Recognition of an Aeromonas DUF1768 protein by a helical minibinder

The surface covered by the binder on this target, a DUF1768 domain-containing protein from Aeromonas, consisted of a helix and several neighbouring loops. It presented aromatic and aliphatic side chains along with several lysines and arginines.

Target sequence: MATITNENFVLFWKSDSIYSNWHTRNCSFIWRGIRFFNSEAALMYAKAEFFGDRAVMEKVLKNQNPFVVKGLGRDVTPFVDAQWSAARYQLMVEILIEKFSQNKHLLEELLATGTRTLVEASPVDKIWGVGLAPENPLAQDPSKWRGQNLLGKALMEVRIALLKKV

Starting binder, 80 residues: MTRKELIEFMDEVRKNPKLFKKHEKNEKKKFSKYFRKHMVDDPDDDLSPEEMKEVADEYFEEMIEDVLEGYDPNNPRFRR

In silico complex, binder last:
């Protein structure tokens, strides 16, 4: 499903959307002195670094395919859910600032969303997404979301931050 | 399917698209198991096995499209 845009929402899911962490086309960026080819790889590297798992850090840098790095992030050890849950949102904001500030085409699209609510409409992600597919009408009703939409929230925060610098 | 097998499979798709079609159904089945194990963050999902299979198939198709179009971060042309 392609991105759905209306008066109030931008609903996105999967790598075809520039807002997805899995988008790899023309979106590379430098974060912490390292080139990443998608924000999923950057976040999984950050997770591994946060817990001191150097083996996973190295594996992410060797293969940044989103399908691979998602699995690598689940291998991070040691792992303490409360610590990661407290840190991941700010790390995502930092990463997305670099992704969108370093790619003019992406920044222009992000700013063009105006004040719309950005929603990761993933039926299988209740942390970064809303746990509902884009075609589900409940994805356009925040009171019915099954997930936190942390990616949408981070994108909207980044939109505000980068608008101030334009 | 292991992570190593997934990497090898994507490489085979790039190198040998016609041979991939011969084995596509079996590889989708293997990928569906990989997807559920490694790419679903919340084990308390509300999807039926059939719905989860449909989601996994959508990701599989997108992965294949990306590989065949050359949009793979491990491809030297896209490492910049």
């Amino acid at each position: 499903m392609a991105t759905i845009t209306n008066e109030n929402f931008v609903l996105f899911w999967k790598s075809d959307s520039i807002y997805s962490n899995w988008h790899t086309r023309n979106c590379s960026f430098i974060w912490r002195g390292i080139r990443f080819f998608n924000s999923e790889a950057a976040l999984m590297y950050a997770k591994a670094e946060f817990f001191g798992d150097r083996a996973v850090m190295e594996k992410v840098l060797k293969n940044q395919n989103p399908f691979v790095v998602k699995g690598l992030g689940r291998d991070v050890t040691p792992f303490v859910d409360a610590q990661w849950s407290a840190a991941r949102y700010q790390l995502m904001v930092e990463i997305l600032i670099e992704k969108f500030s370093q790619n003019k085409h992406l920044l222009e699209e992000l700013l063009a969303t105006g004040t719309r609510t950005l929603v990761e409409a993933s039926p299988v992600d209740k942390i970064w997404g809303v746990g509902l597919a884009p075609e589900n009408p409940l994805a356009q009703d925040p009171s019915k979301w099954r997930g936190q939409n942390l990616l949408g929230k981070a994108l909207m925060e980044v939109r505000i931050a980068l608008l101030k610098k334009v | 399917m292991t992570r190593k097998e997934l990497i090898e499979f994507m490489d085979e798709v790039r190198k040998n698209p016609k041979l991939f079609k011969k084995h596509e159904k079996n590889e989708k089945k293997k990928f569906s198991k990989y997807f559920r194990k490694h790419m679903v963050d919340d084990p308390d999902d509300d999807l039926s096995p059939e719905e989860m299979k449909e989601v996994a198939d959508e990701y599989f198709e997108e992965m294949i499209e990306d590989v065949l179009e050359g949009y793979d971060p491990n491809n030297p042309r896209f490492r910049r």

At the outset, all three binder helices converged on target F67. The third also lay against target W13, K14 and S15, an acidic loop met target K70, R74, K126 and R146, and the C-terminal tail reached target T24, R25 and F37.

All structures and outcomes were computed rather than measured, each effect being inferred from a prediction of the interface. Each candidate was made from the best design so far, called the template.

1. N74K, compared with the template, was predicted to bind about equally well. In the binder's tail, N74 had rested against target N63 and hydrogen-bonded to it, whereas the lysine only grazed target K62 and N63. Binder Y71 shifted from target R25 to N65, and binder P73 left target T24 and F37. These tail contacts appeared to be exchangeable at little cost, and the template was retained.

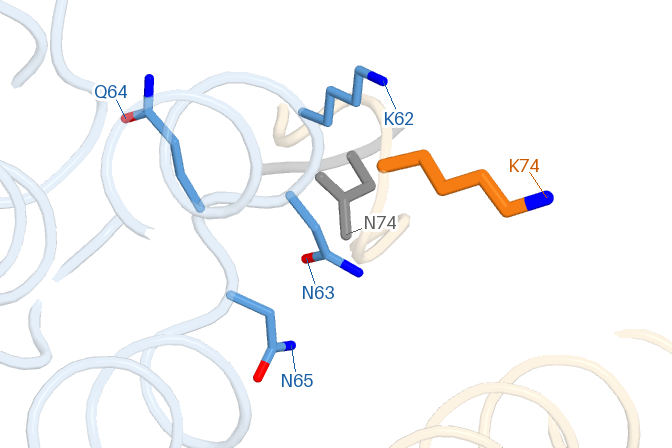
Close-up of N74K near target K62, N63, Q64 and N65, with the old side chain in gray, the new one in orange and target residues in blue. The close-ups each come from a single predicted structure, whose polar contacts are dashed; the text counts only contacts that most of the models share.

2. Introducing R79N into the binder left its predicted affinity essentially unchanged. Both side chains lay against target F37, so that contact seemed to need neither the length nor the charge of arginine. Binder Y71 gained a hydrogen bond to target T24, while binder P73 lost touch with target F37. The mutation was not adopted.

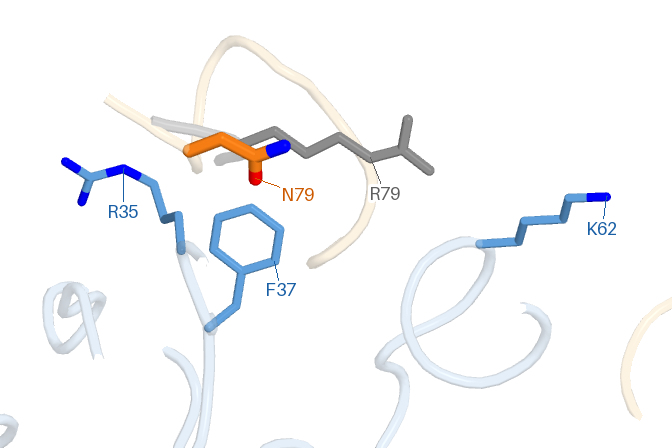
R79N beside target R35, F37 and K62.

3. Carrying E62K, the modelled complex appeared less stable than the template. On the binder's third helix, E62 had hydrogen-bonded to the side chain of target S15 and the backbone of S15 and D16. Lysine, whose side chain cannot accept hydrogen bonds, kept none of these and brought a positive charge close to target R25. Both effects probably contributed, and the candidate was set aside.

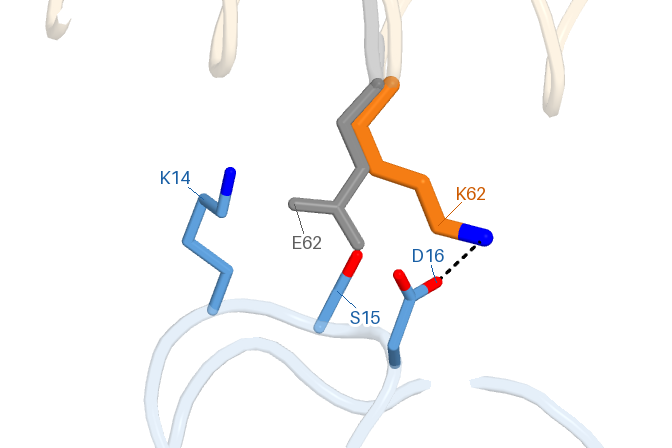
E62K beside target K14, S15 and D16.

4. With M39L, interaction with the target was predicted to be favoured, and this candidate became the template. Leucine, on the binder's second helix, touched the same target residues as methionine had: W22, F67 and K70. Binder F78 also gained a contact with target T24. A branched, less flexible side chain may have suited the aromatic site, although the unchanged local contacts did not explain the gain.

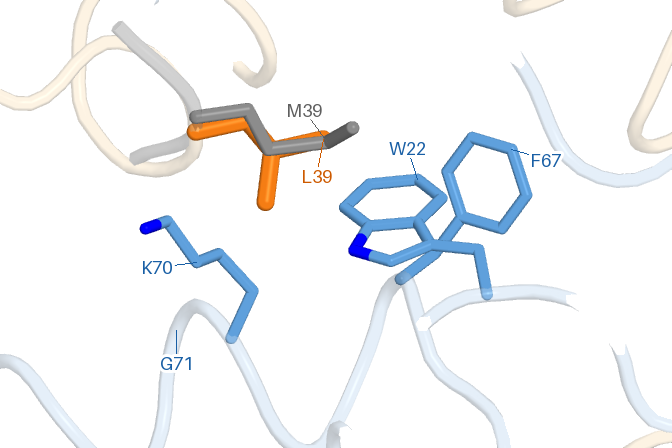
M39L among target W22, F67, K70 and G71.

5. D46Q, set against the new template, was computed to be far worse and was discarded. In the binder's acidic loop, D46 had formed a salt bridge with target K126. With the neutral amide, the binder could not be placed reliably, so no new contacts could be read. Loss of charge pairing was a plausible cause.

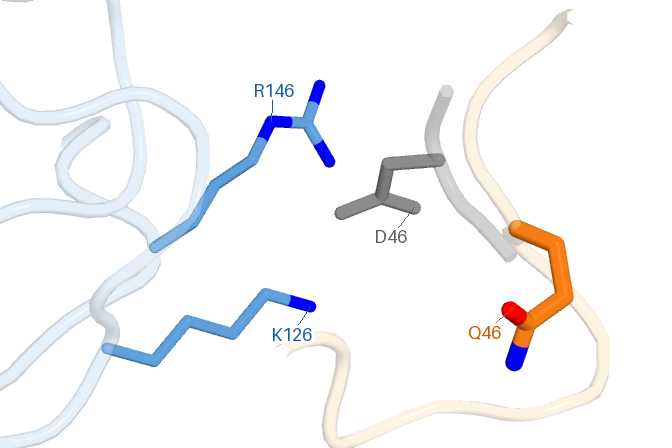
D46Q laid onto the earlier design's pose, with target K126 and R146.

6. Introducing D66M increased the binder's predicted affinity. The aspartate on the third helix had only brushed target S15, whereas methionine settled against target P66. Binder E62 also gained contact with target F67, although binder E69 lost a salt bridge to target R25. A flexible nonpolar chain presumably suited the proline ring better than a carboxylate did. D66M joined M39L in the template.

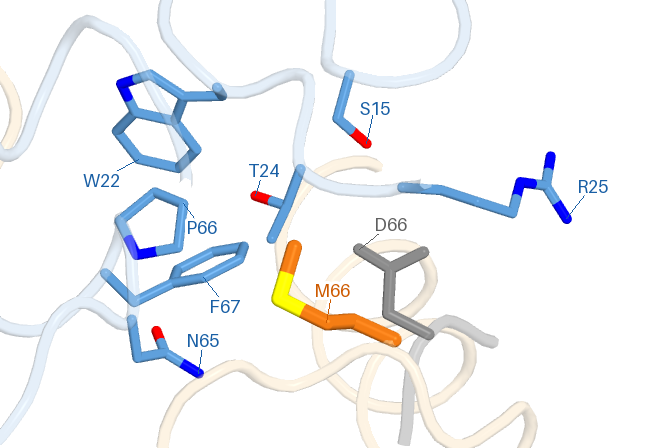
D66M with target S15, W22, T24, R25, N65, P66 and F67.

7. With F35R, the complex appeared far less stable in the prediction, and the template stood. F35, on the binder's second helix, had made only glancing contact with target V124, and the arginine variant had no dependable docked position. So small a contact hardly explained the loss. The ring may instead have supported the binder's own core, where a charge would be poorly tolerated.

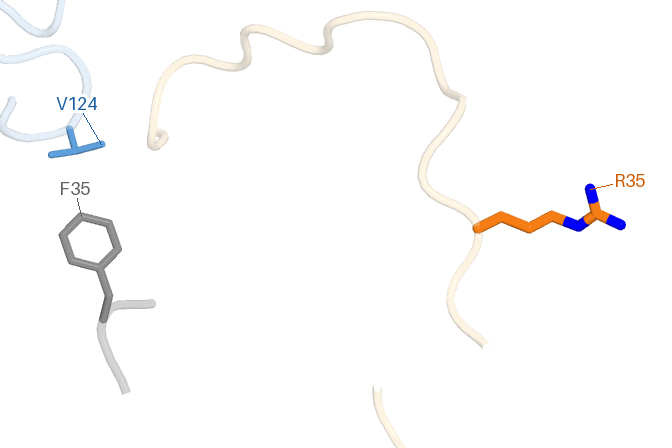
F35R laid onto the earlier design's pose, near target V124.

8. Under Y71E, binding was expected to be largely unaffected. The glutamate in the binder's tail kept the tyrosine's contact with target R25 and added a salt bridge to it. Elsewhere, binder R3 lost its hydrogen bond to the backbone of target G71 and approached the like charge of target K59. The new ion pair may have been offset, or worth little in competition with water. It was not carried forward.

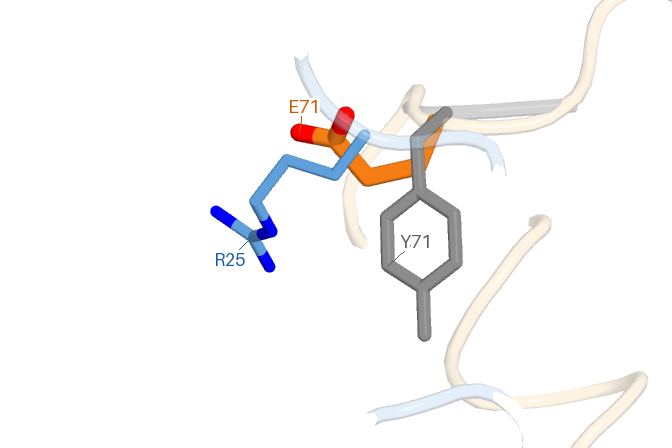
Y71E beside target R25.

9. F31Y was predicted to bind far more weakly than the template and was rejected. F31, on the binder's second helix, had pressed against target F67, but tyrosine held no consistent contact with the target. Binder Y59 also lost contact with target K14. The only chemical addition was a hydroxyl, which suggested a closely fitted nonpolar site with neither room nor a partner for it.

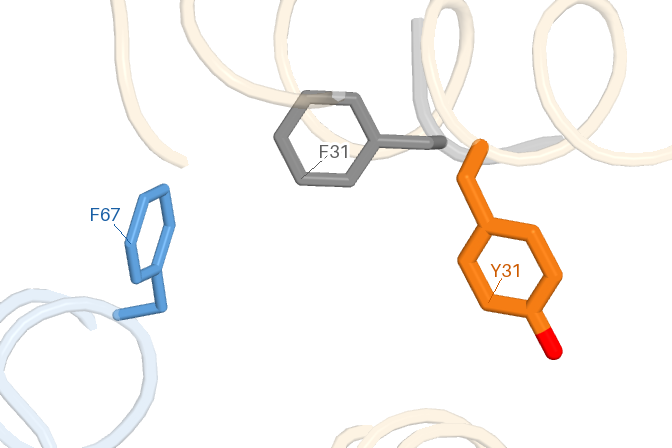
F31Y beside target F67.

10. Introducing V55I left the computed affinity about where it was. Valine on the binder's third helix had touched target W13, and the larger isoleucine also reached target P123 and V124, while binder E58 lost its contact with target W13. The site evidently accommodated another carbon without rewarding it, and the template kept valine.

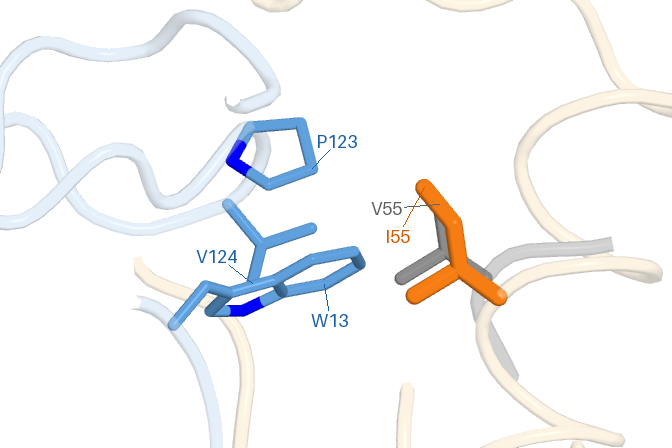
V55I among target W13, P123 and V124.

11. Carrying I7H/E58M, the modelled complex appeared far less stable than the template. Histidine on the binder's first helix still met target V68, but with a more polar group than isoleucine. Methionine on the third helix lay against target W13 and K14 without the glutamate's salt bridge to the latter. Either mutation, or both, could have caused the loss, and neither was kept.

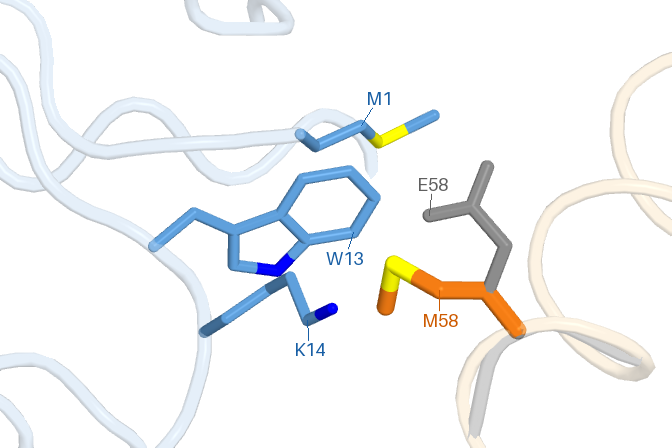
E58M beside target M1, W13 and K14.

12. With Y59T, the interaction was predicted to be disfavoured. Y59, on the binder's third helix, had spanned target W13, K14, W22 and F67 and hydrogen-bonded to W13. Threonine retained only the contact with target F67 and was probably too short to link the aromatic residues. Contacts gained elsewhere did not compensate, and the tyrosine stayed.

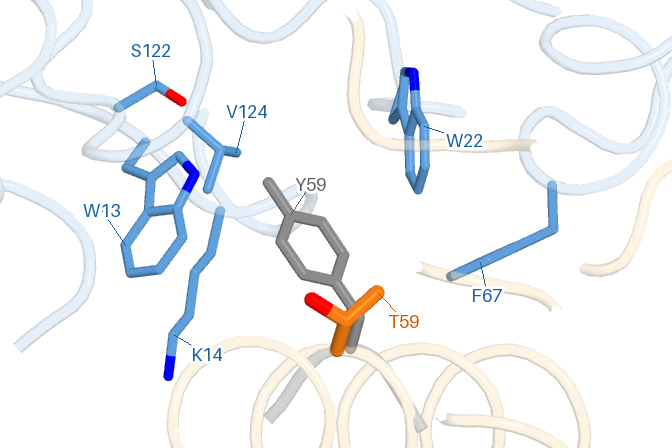
Y59T among target W13, K14, W22 and F67.

13. R3V/D72K was computed to bind better than the template and replaced it. On the binder's first helix, valine lay against target G71 and L72, giving up the arginine's salt bridge to target D75 and hydrogen bond to the G71 backbone. In the tail, D72 had hydrogen-bonded to target N65, whereas lysine found no lasting partner. Binder F35 and H38 gained contacts with target V124 and G71, respectively, and binder D41 formed a backbone-to-backbone hydrogen bond with target V124. Closer seating of this middle segment may have outweighed the lost polar bonds, but neither mutation could be credited alone.

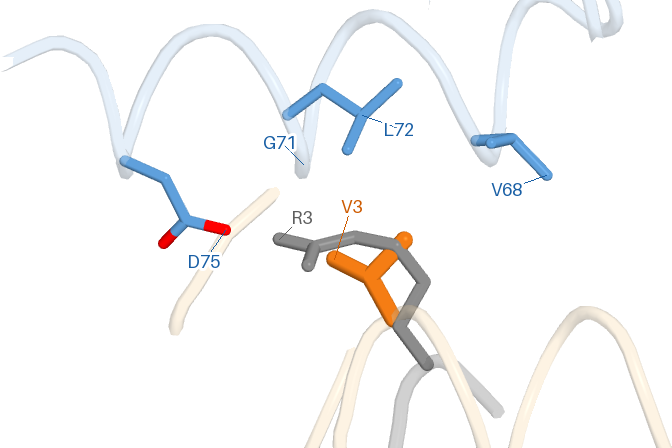
R3V beside target V68, G71, L72 and D75.

14. Introducing D46P decreased the predicted affinity, and the mutation was dropped. In this template, binder D46 formed salt bridges with both target K126 and R146, which proline scarcely reached. Proline may also have constrained the loop, but the feature it shared with the earlier glutamine was the missing negative charge.

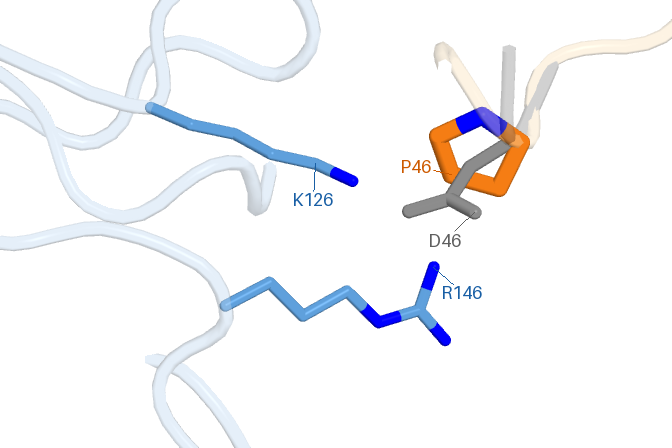
D46P beside target K126 and R146.

15. Carrying N74T, the complex appeared about as stable as the template in the prediction. By now binder N74 only skimmed target F37, L61 and Q64, and threonine made similarly faint contact with target K62. Little was gained or lost, and the template was unchanged.

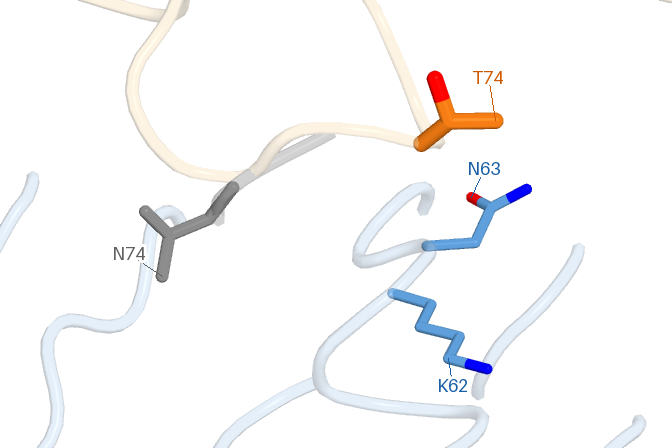
N74T near target K62 and N63, with the old binder laid onto the new pose.

16. Under N74Y, binding was again expected to be about the same. Despite its size, tyrosine replaced the asparagine's marginal contacts with no persistent ones of its own. As with lysine and threonine, the position seemed to contribute little, and the mutation was not retained.

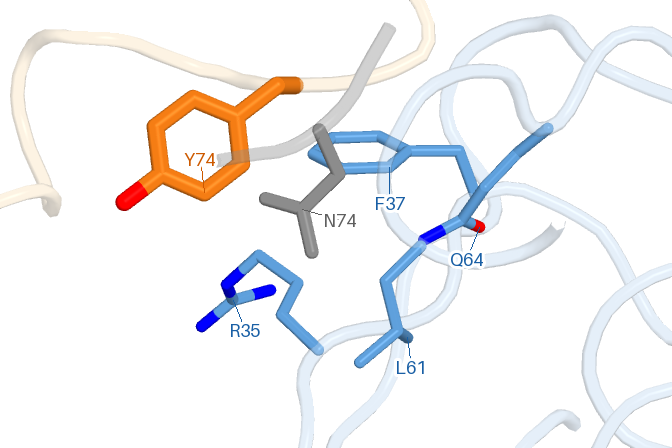
N74Y near target R35, F37, L61 and Q64.

The best design was candidate 13, which carried R3V/M39L/D66M/D72K. It was predicted to bind far better than the starting binder, with a confidently modelled interface.

Final sequence: MTVKELIEFMDEVRKNPKLFKKHEKNEKKKFSKYFRKHLVDDPDDDLSPEEMKEVADEYFEEMIEMVLEGYKPNNPRFRR

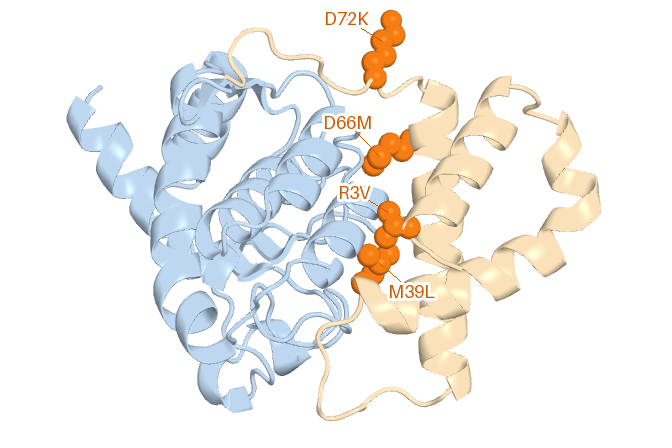
The whole final complex, with the target in pale blue, the binder in pale orange and the side chains of R3V/M39L/D66M/D72K as orange spheres.

The predictions favoured a close, largely nonpolar cover over target F67 and its neighbours W22 and P66. On the binder this meant phenylalanine at 31, leucine at 39, methionine at 66 and a tyrosine at 59 long enough to hydrogen-bond to target W13. Binder L6, M10 and M63 completed the cover but were not varied. Around it, carboxylates were preferred at binder 46, facing target K126 and R146, and at binder 62, facing target S15. Binder V3 and K72 were favoured as a pair, as was keeping I7 and E58.

The changes to avoid in the binder, by these predictions, were a hydroxyl on the ring at 31, arginine in place of F35, a short side chain at 59, and loss or reversal of the negative charge at 46 and 62, respectively. Extra bulk at 55 and the substitutions tried at tail positions 71, 74 and 79 were tolerated but brought no clear predicted gain.